The binder covers a patch of a 2Fe-2S ferredoxin from Hyphomicrobiales where an aspartate-rich helix, which also carries a methionine and a cysteine, runs into a loop bearing a phenylalanine.

The target sequence is: MTRLIVTAGDGTRHEVEAADGLSLMEALRPLDIGIAGECEGSAACASCHVWVADAWIARLPEPEDAEADMLDCAFNTRAGSRLSCQLRVGPELEGLEVTVPHA

The binder is a nanobody (VHH), and it starts as: EVQLVESGGGLVQPGRSLTLSCAASGFTSSSYPMGWYRQAPGKQRELVAAILYEMTNYADSVKGRFTISRDNAKNSIYLQMNSLRPEDTALYYCARKERGLLWEDGVWGQGTQVTVSS

All structures and binding effects described here are computed, and none is measured. Residues are numbered sequentially along each chain, without an antibody numbering scheme. Every mutation is in the binder, and each design is compared with the baseline, the best design up to that point.

## Design 1

Is p.Arg99Tyr a gain-of-affinity mutation? In CDR3, Arg99 forms salt bridges with target Asp69 and Asp72 and rests against the latter.

No, predicted affinity falls sharply, and no reliable binding geometry emerges. A neutral ring probably cannot replace a positive charge beside two carboxylates.

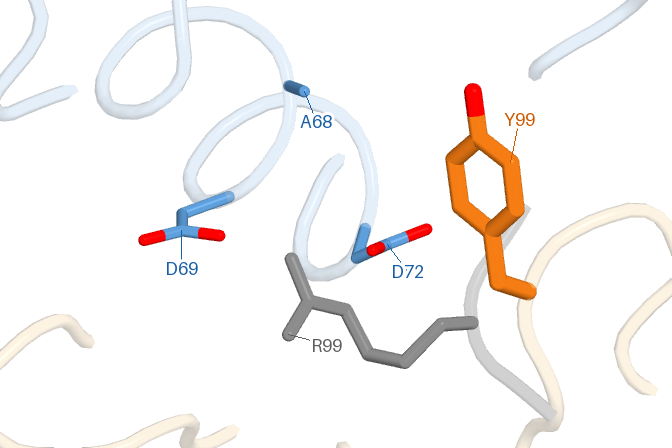
The p.Arg99Tyr variant is laid onto the earlier design's pose, with the old side chain gray, the new one orange, and target Ala68, Asp69 and Asp72 blue. The close-ups each come from a single predicted structure, whose polar contacts are dashed; the description keeps to bonds found in a majority of the models.

## Design 2

What does p.Asn57His do to complex formation? Asn57, in CDR2, touches target Met70, Cys73 and Phe75 and hydrogen-bonds to the Cys73 backbone.

Complex formation is predicted to be strongly disfavoured. The binder cannot be placed with confidence, but the larger ring may fit poorly where the amide reaches the target backbone.

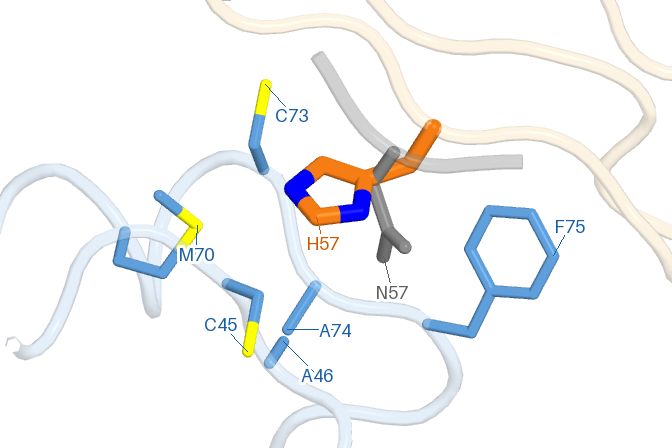
The p.Asn57His mutation is shown with target Met70, Cys73 and Phe75.

## Design 3

Is p.Ala50Phe + p.Gly100Tyr likely to strengthen binding? Ala50 in CDR2 lies against target Cys73, and the backbone of Gly100 in CDR3 hydrogen-bonds to target Asp72.

No, it is expected to weaken binding greatly, and the new contacts are uncertain. Either aromatic ring could crowd the interface, so neither can be singled out.

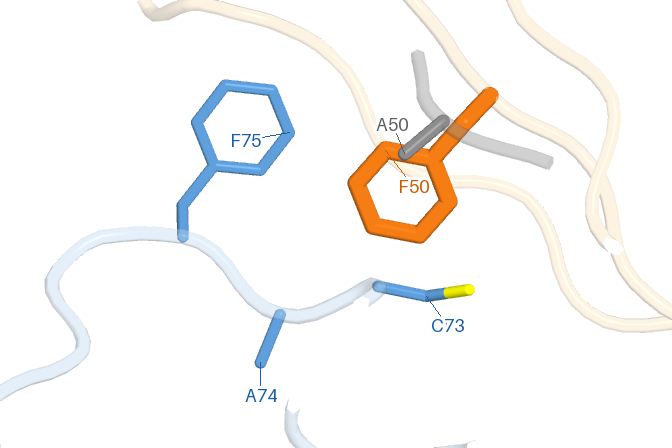
The p.Ala50Phe mutation appears beside target Cys73, Ala74 and Phe75.

## Design 4

Would swapping the baseline for p.Tyr53Trp + p.Arg99Phe improve the binder? Tyr53 in CDR2 touches target Asp69, while Arg99 pairs with target Asp69 and Asp72.

No, the prediction is a large setback, without a dependable pose. Losing the charge at 99 is again a plausible cause, though the tryptophan may contribute.

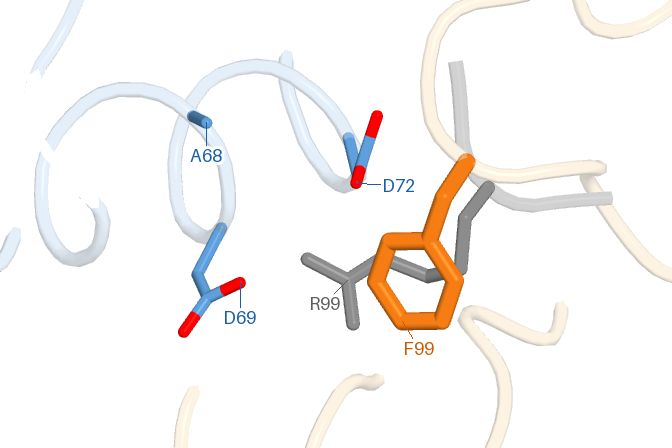
The p.Arg99Phe mutation is drawn with target Ala68, Asp69 and Asp72.

## Design 5

Does p.Lys97Arg bring a gain in affinity? Lys97, in CDR3, lies against target Asp72 and forms a salt bridge with it.

No, it reduces predicted affinity and leaves the binder's placement unclear. Since the charge is preserved, the site seems to prefer lysine's compact tip to arginine's broad guanidinium group.

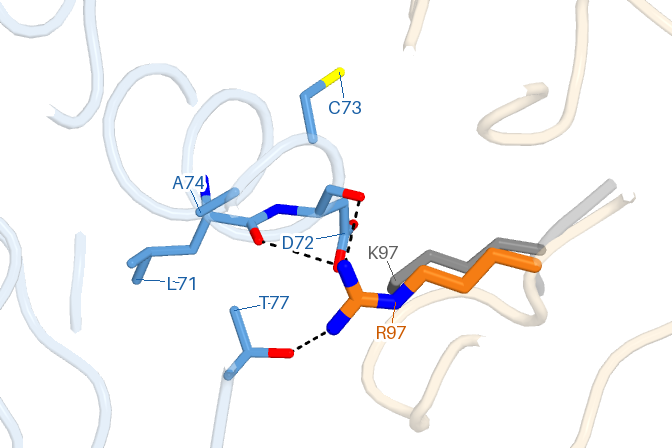
Target Asp72, Cys73 and Thr77 accompany p.Lys97Arg.

## Design 6

How does p.Pro33Met affect complex formation? Pro33, in CDR1, sits against target Asp72.

The complex is predicted to be much less favoured, and no trustworthy arrangement is found. Proline's short, rigid ring may provide a fit or loop shape that flexible methionine cannot.

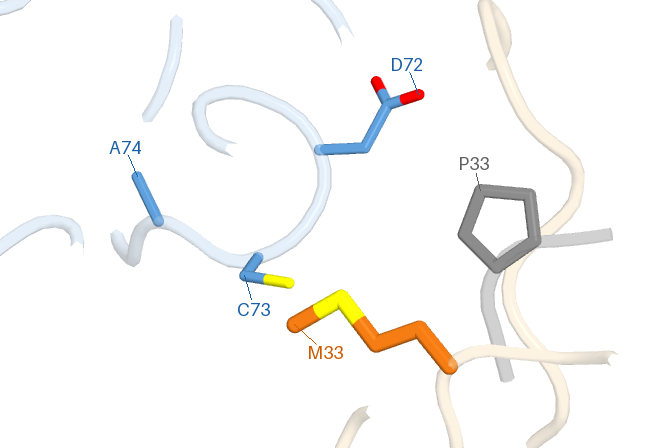
The p.Pro33Met mutation is shown with target Asp72, Cys73 and Ala74.

## Design 7

Is p.Tyr53Ala, which removes the ring touching target Asp69, likely to tighten binding?

No, binding is predicted to weaken, with no well-defined pose. Alanine is probably too short to cover the surface that tyrosine reaches.

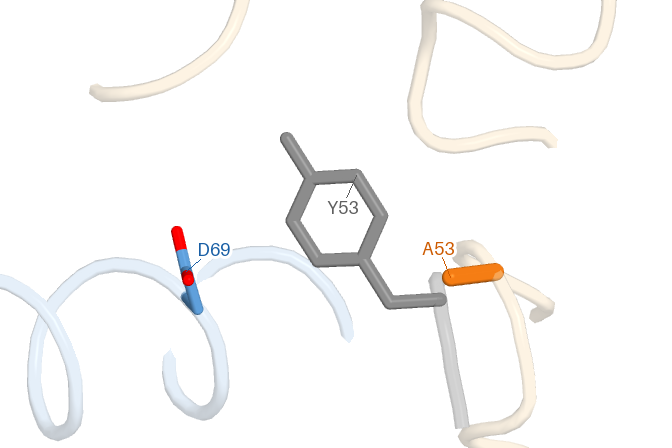
The p.Tyr53Ala mutation appears beside target Asp69.

## Design 8

Would p.Tyr58Glu + p.Arg99Gly improve on the baseline? Tyr58 in CDR2 only grazes target Phe75, whereas Arg99 bridges target Asp69 and Asp72.

No, it is a major predicted setback, and the contacts are unresolved. Both mutations make the binder more negative, which probably suits this acidic patch poorly, but their effects cannot be separated.

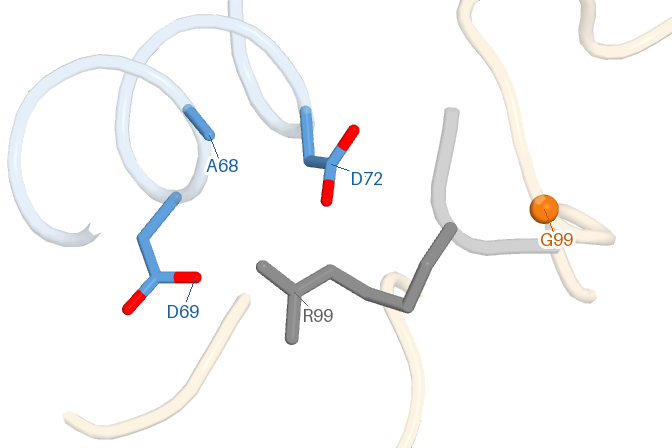
Target Ala68, Asp69 and Asp72 are drawn with p.Arg99Gly.

## Design 9

Is p.Pro33Ala + p.Asn57Gly a gain-of-affinity pair? Pro33 touches target Asp72, and Asn57 meets target Met70, Cys73 and Phe75.

No, computed affinity drops, and no convincing complex emerges. Trimming these side chains presumably costs packing and the asparagine's hydrogen bond, though each mutation's share is unknown.

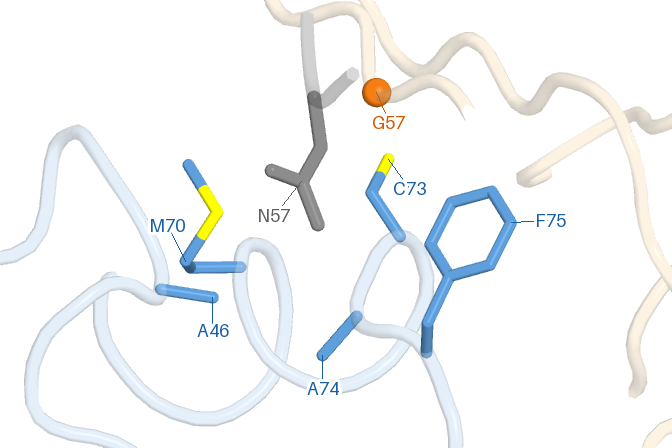
The p.Asn57Gly mutation is shown with target Met70, Cys73 and Phe75.

## Design 10

What should p.Met55His do to complex formation? Met55, in CDR2, rests on target Asp69 and Met70.

Complex formation is predicted to be favoured, and this design replaces the starting sequence as the baseline. His55 touches the same two residues, so the contacts alone do not explain the gain. A more polar side chain may be better suited next to the aspartate.

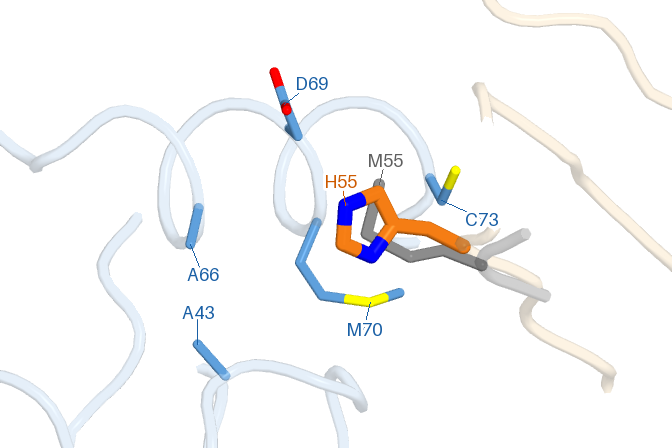
The p.Met55His mutation appears with target Asp69 and Met70.

## Design 11

Is p.Leu52Arg likely to strengthen binding? Leu52, in CDR2, leans on target Asp69.

No, modelled binding is far weaker, and the pose is uncertain. A nearby aspartate does not guarantee a useful salt bridge, and arginine may be too long for the space that leucine fills.

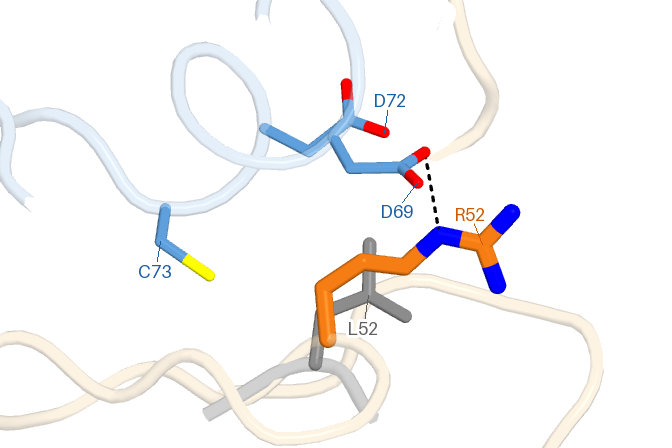
Target Asp69, Asp72 and Cys73 accompany p.Leu52Arg.

## Design 12

Would trading the baseline for p.Gly100Arg give a better binder? Gly100 contributes a hydrogen bond from its backbone to target Asp72.

Yes, it is a predicted improvement, and Arg100 joins His55 in the baseline. It keeps the backbone bond, lies against target Ala68 and forms salt bridges with target Asp65, Asp69 and Asp72, a charge match that probably drives the gain.

Elsewhere, binder Leu52 reaches target Asp72, binder Leu102 meets target Thr77, and binder Trp103 hydrogen-bonds to the Asp72 backbone. Binder Arg99 gives up its packing and salt bridge with Asp72.

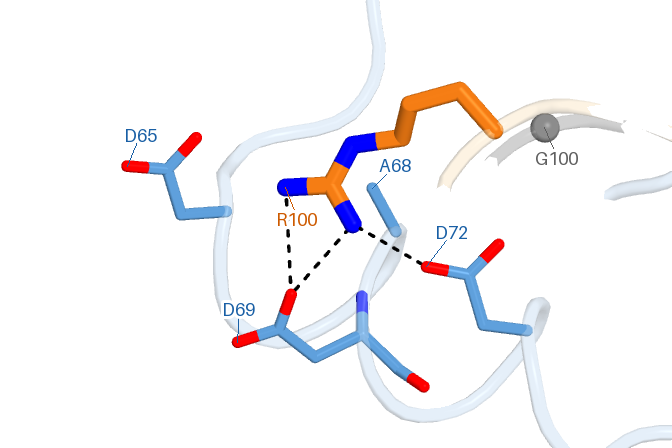
The p.Gly100Arg mutation is shown with target Asp65, Ala68, Asp69 and Asp72.

## Design 13

Does p.Arg100Asn raise affinity? It replaces the side chain that spans target Asp65, Ala68, Asp69 and Asp72.

No, predicted affinity declines. Asn100 retains only the backbone bond to target Asp72. Binder Arg99 regains its hold on that aspartate, while Lys97 loses its packing there and Trp103 its hydrogen bond. A short, neutral amide apparently lacks the necessary reach and charge.

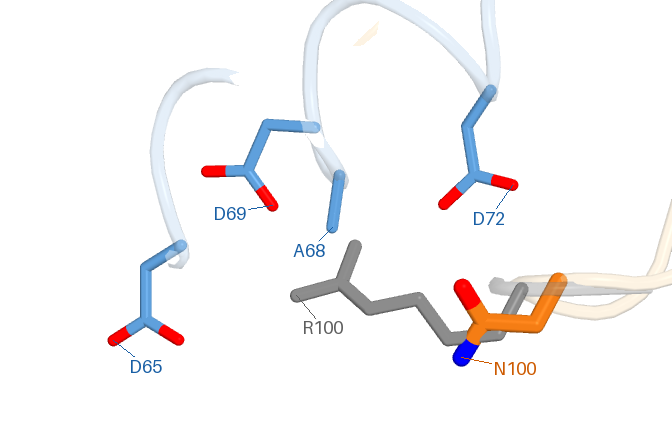
The p.Arg100Asn mutation is drawn with target Asp65, Ala68, Asp69 and Asp72.

## Design 14

How does complex formation respond to p.Arg99Lys? In this baseline, Arg99 only brushes target Asp69 and Asp72.

It is predicted to be essentially unaffected, so the baseline stays. Lys99 forms a salt bridge with target Asp69, which may add little when binder Arg100 already engages that residue.

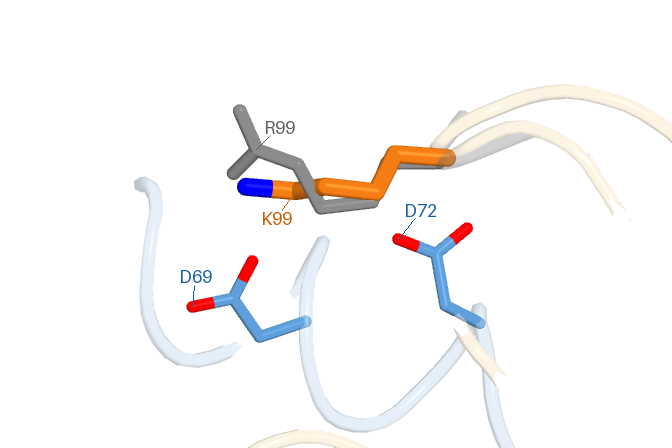
Target Asp69 and Asp72 appear beside p.Arg99Lys.

## Design 15

Is stronger binding likely with p.Ala50Met + p.Glu104Asn? Ala50 touches target Cys73, and Glu104 in CDR3 has no consistent target contact.

No, weaker binding is predicted. Met50 touches target Cys73 and Phe75, and Asn104 finds no lasting partner. Binder Lys97 loses its packing against target Asp72, and Trp103 loses hydrogen bonds to the target backbone at Asp72 and Ala74. Bulk at 50 may displace CDR3, but the mutation at 104 could also reshape that loop.

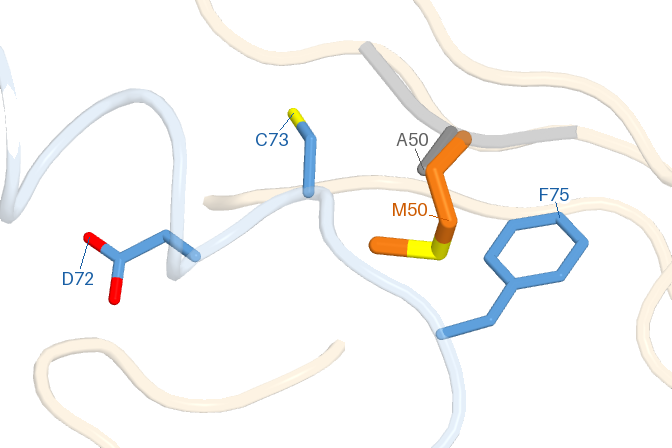
The p.Ala50Met mutation is shown with target Asp72, Cys73 and Phe75.

## Design 16

Would replacing the baseline with p.His55Asn + p.Arg99Lys improve the binder? His55 rests on target Asp69 and Met70, and Arg99 skims target Asp69 and Asp72.

Yes, an improvement is predicted, and both mutations join Arg100 in the baseline. Asn55 keeps only the Met70 contact, while Lys99 forms a salt bridge with Asp69. Because the lysine alone is neutral in effect, the gain seems to need Asn55, by itself or in combination. The smaller amide may leave Asp69 freer to pair with positive side chains.

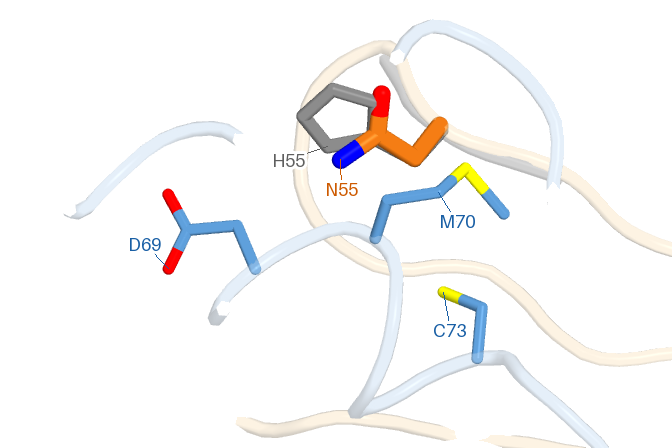
The p.His55Asn mutation appears with target Asp69, Met70 and Cys73.

## Design 17

Is p.Asn57Gly on its own a gain-of-affinity mutation? Asn57 still touches target Met70, Cys73 and Phe75 and bonds to the Cys73 backbone.

No, it lowers computed affinity. Gly57 scarcely reaches Cys73 and Phe75, and binder Trp103 loses its bond to the target Asp72 backbone. Binder Ala59 now meets Phe75, but this apparently cannot replace the asparagine's packing and hydrogen bond.

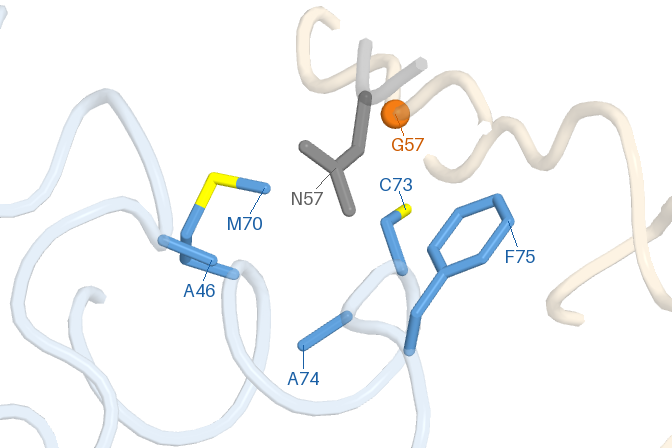
Target Met70, Cys73 and Phe75 are drawn with p.Asn57Gly.

## Design 18

What does p.Asn57Gly + p.Tyr58Met mean for complex formation? Asn57 sits among target Met70, Cys73 and Phe75, while Tyr58 grazes Phe75.

Complex formation is predicted to be disfavoured. Both new residues make only glancing contact, and binder Ala59 again meets Phe75. Binder Trp103 loses its bond to target Asp72, and framework Lys63 its salt bridge with target Glu38. Methionine does not appear to compensate for the missing asparagine.

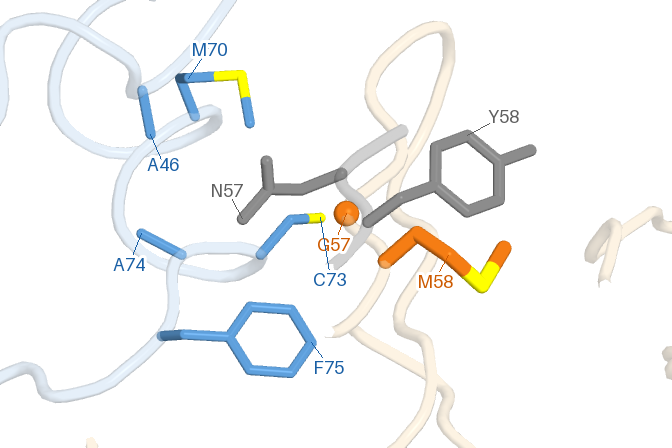
The p.Asn57Gly + p.Tyr58Met pair is shown with target Met70, Cys73 and Phe75.

## Design 19

Is p.Ala50Ser, which adds a hydroxyl to the side chain touching target Cys73, likely to strengthen binding?

No, it is expected to weaken it. Ser50 keeps the contact and adds a hydrogen bond to the Cys73 backbone, so the contacts do not account for the loss. Stripping water from the hydroxyl may cost more than the bond returns.

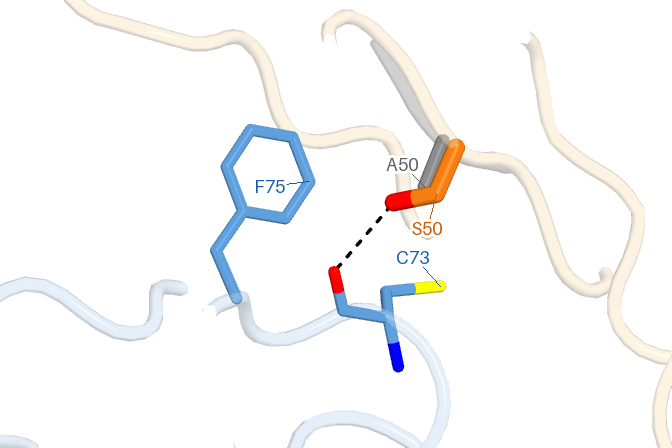
The p.Ala50Ser mutation appears beside target Cys73 and Phe75.

## Which design is best overall?

Design 16, carrying p.Met55Asn + p.Arg99Lys + p.Gly100Arg relative to the start, is predicted to bind far better than the starting nanobody. Confidence in its modelled interface is moderate.

Its sequence is: EVQLVESGGGLVQPGRSLTLSCAASGFTSSSYPMGWYRQAPGKQRELVAAILYENTNYADSVKGRFTISRDNAKNSIYLQMNSLRPEDTALYYCARKEKRLLWEDGVWGQGTQVTVSS

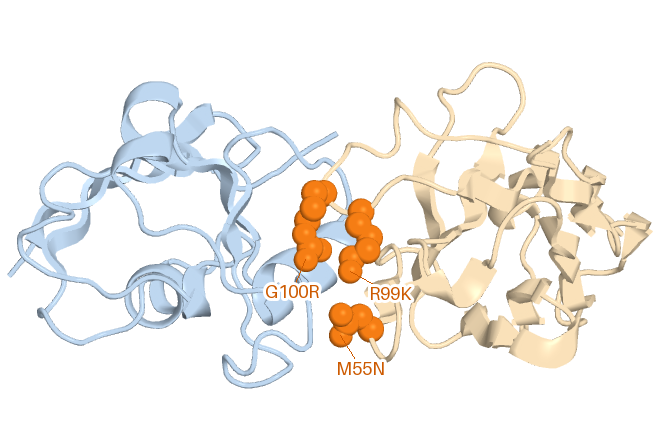
The whole final complex shows the target in pale blue and the binder in pale orange, with the side chains that differ from the start as orange spheres.

## What does this target want from a binder?

The predictions favour well-placed positive charge in CDR3 facing the acidic helix. Binder Arg100 spans target Asp65, Asp69 and Asp72, and Lys97 pairs with Asp72. Position 99 accepts lysine or arginine, whereas every design that removes its charge fares much worse, although all of those lack Arg100.

Around target Met70, Cys73 and Phe75, the predictions favour compact side chains: a small, nonpolar alanine at binder position 50, a polar asparagine at 55, and an asparagine at 57 that bonds to the target backbone. Binder Pro33, Leu52 and Tyr53 supply packing against the aspartates and appear worth keeping. Binder Leu47, Lys63 and Trp103 meet target Phe75, Glu38 and Asp72 respectively, though no mutation tests them.

The predictions argue against extra bulk at binder positions 33, 50 and 57, against trimming 53 or 57, and against arginine at 52 or 97. Even on this acidic surface, a new charge or hydrogen bond seems to help only where the side chain also fits.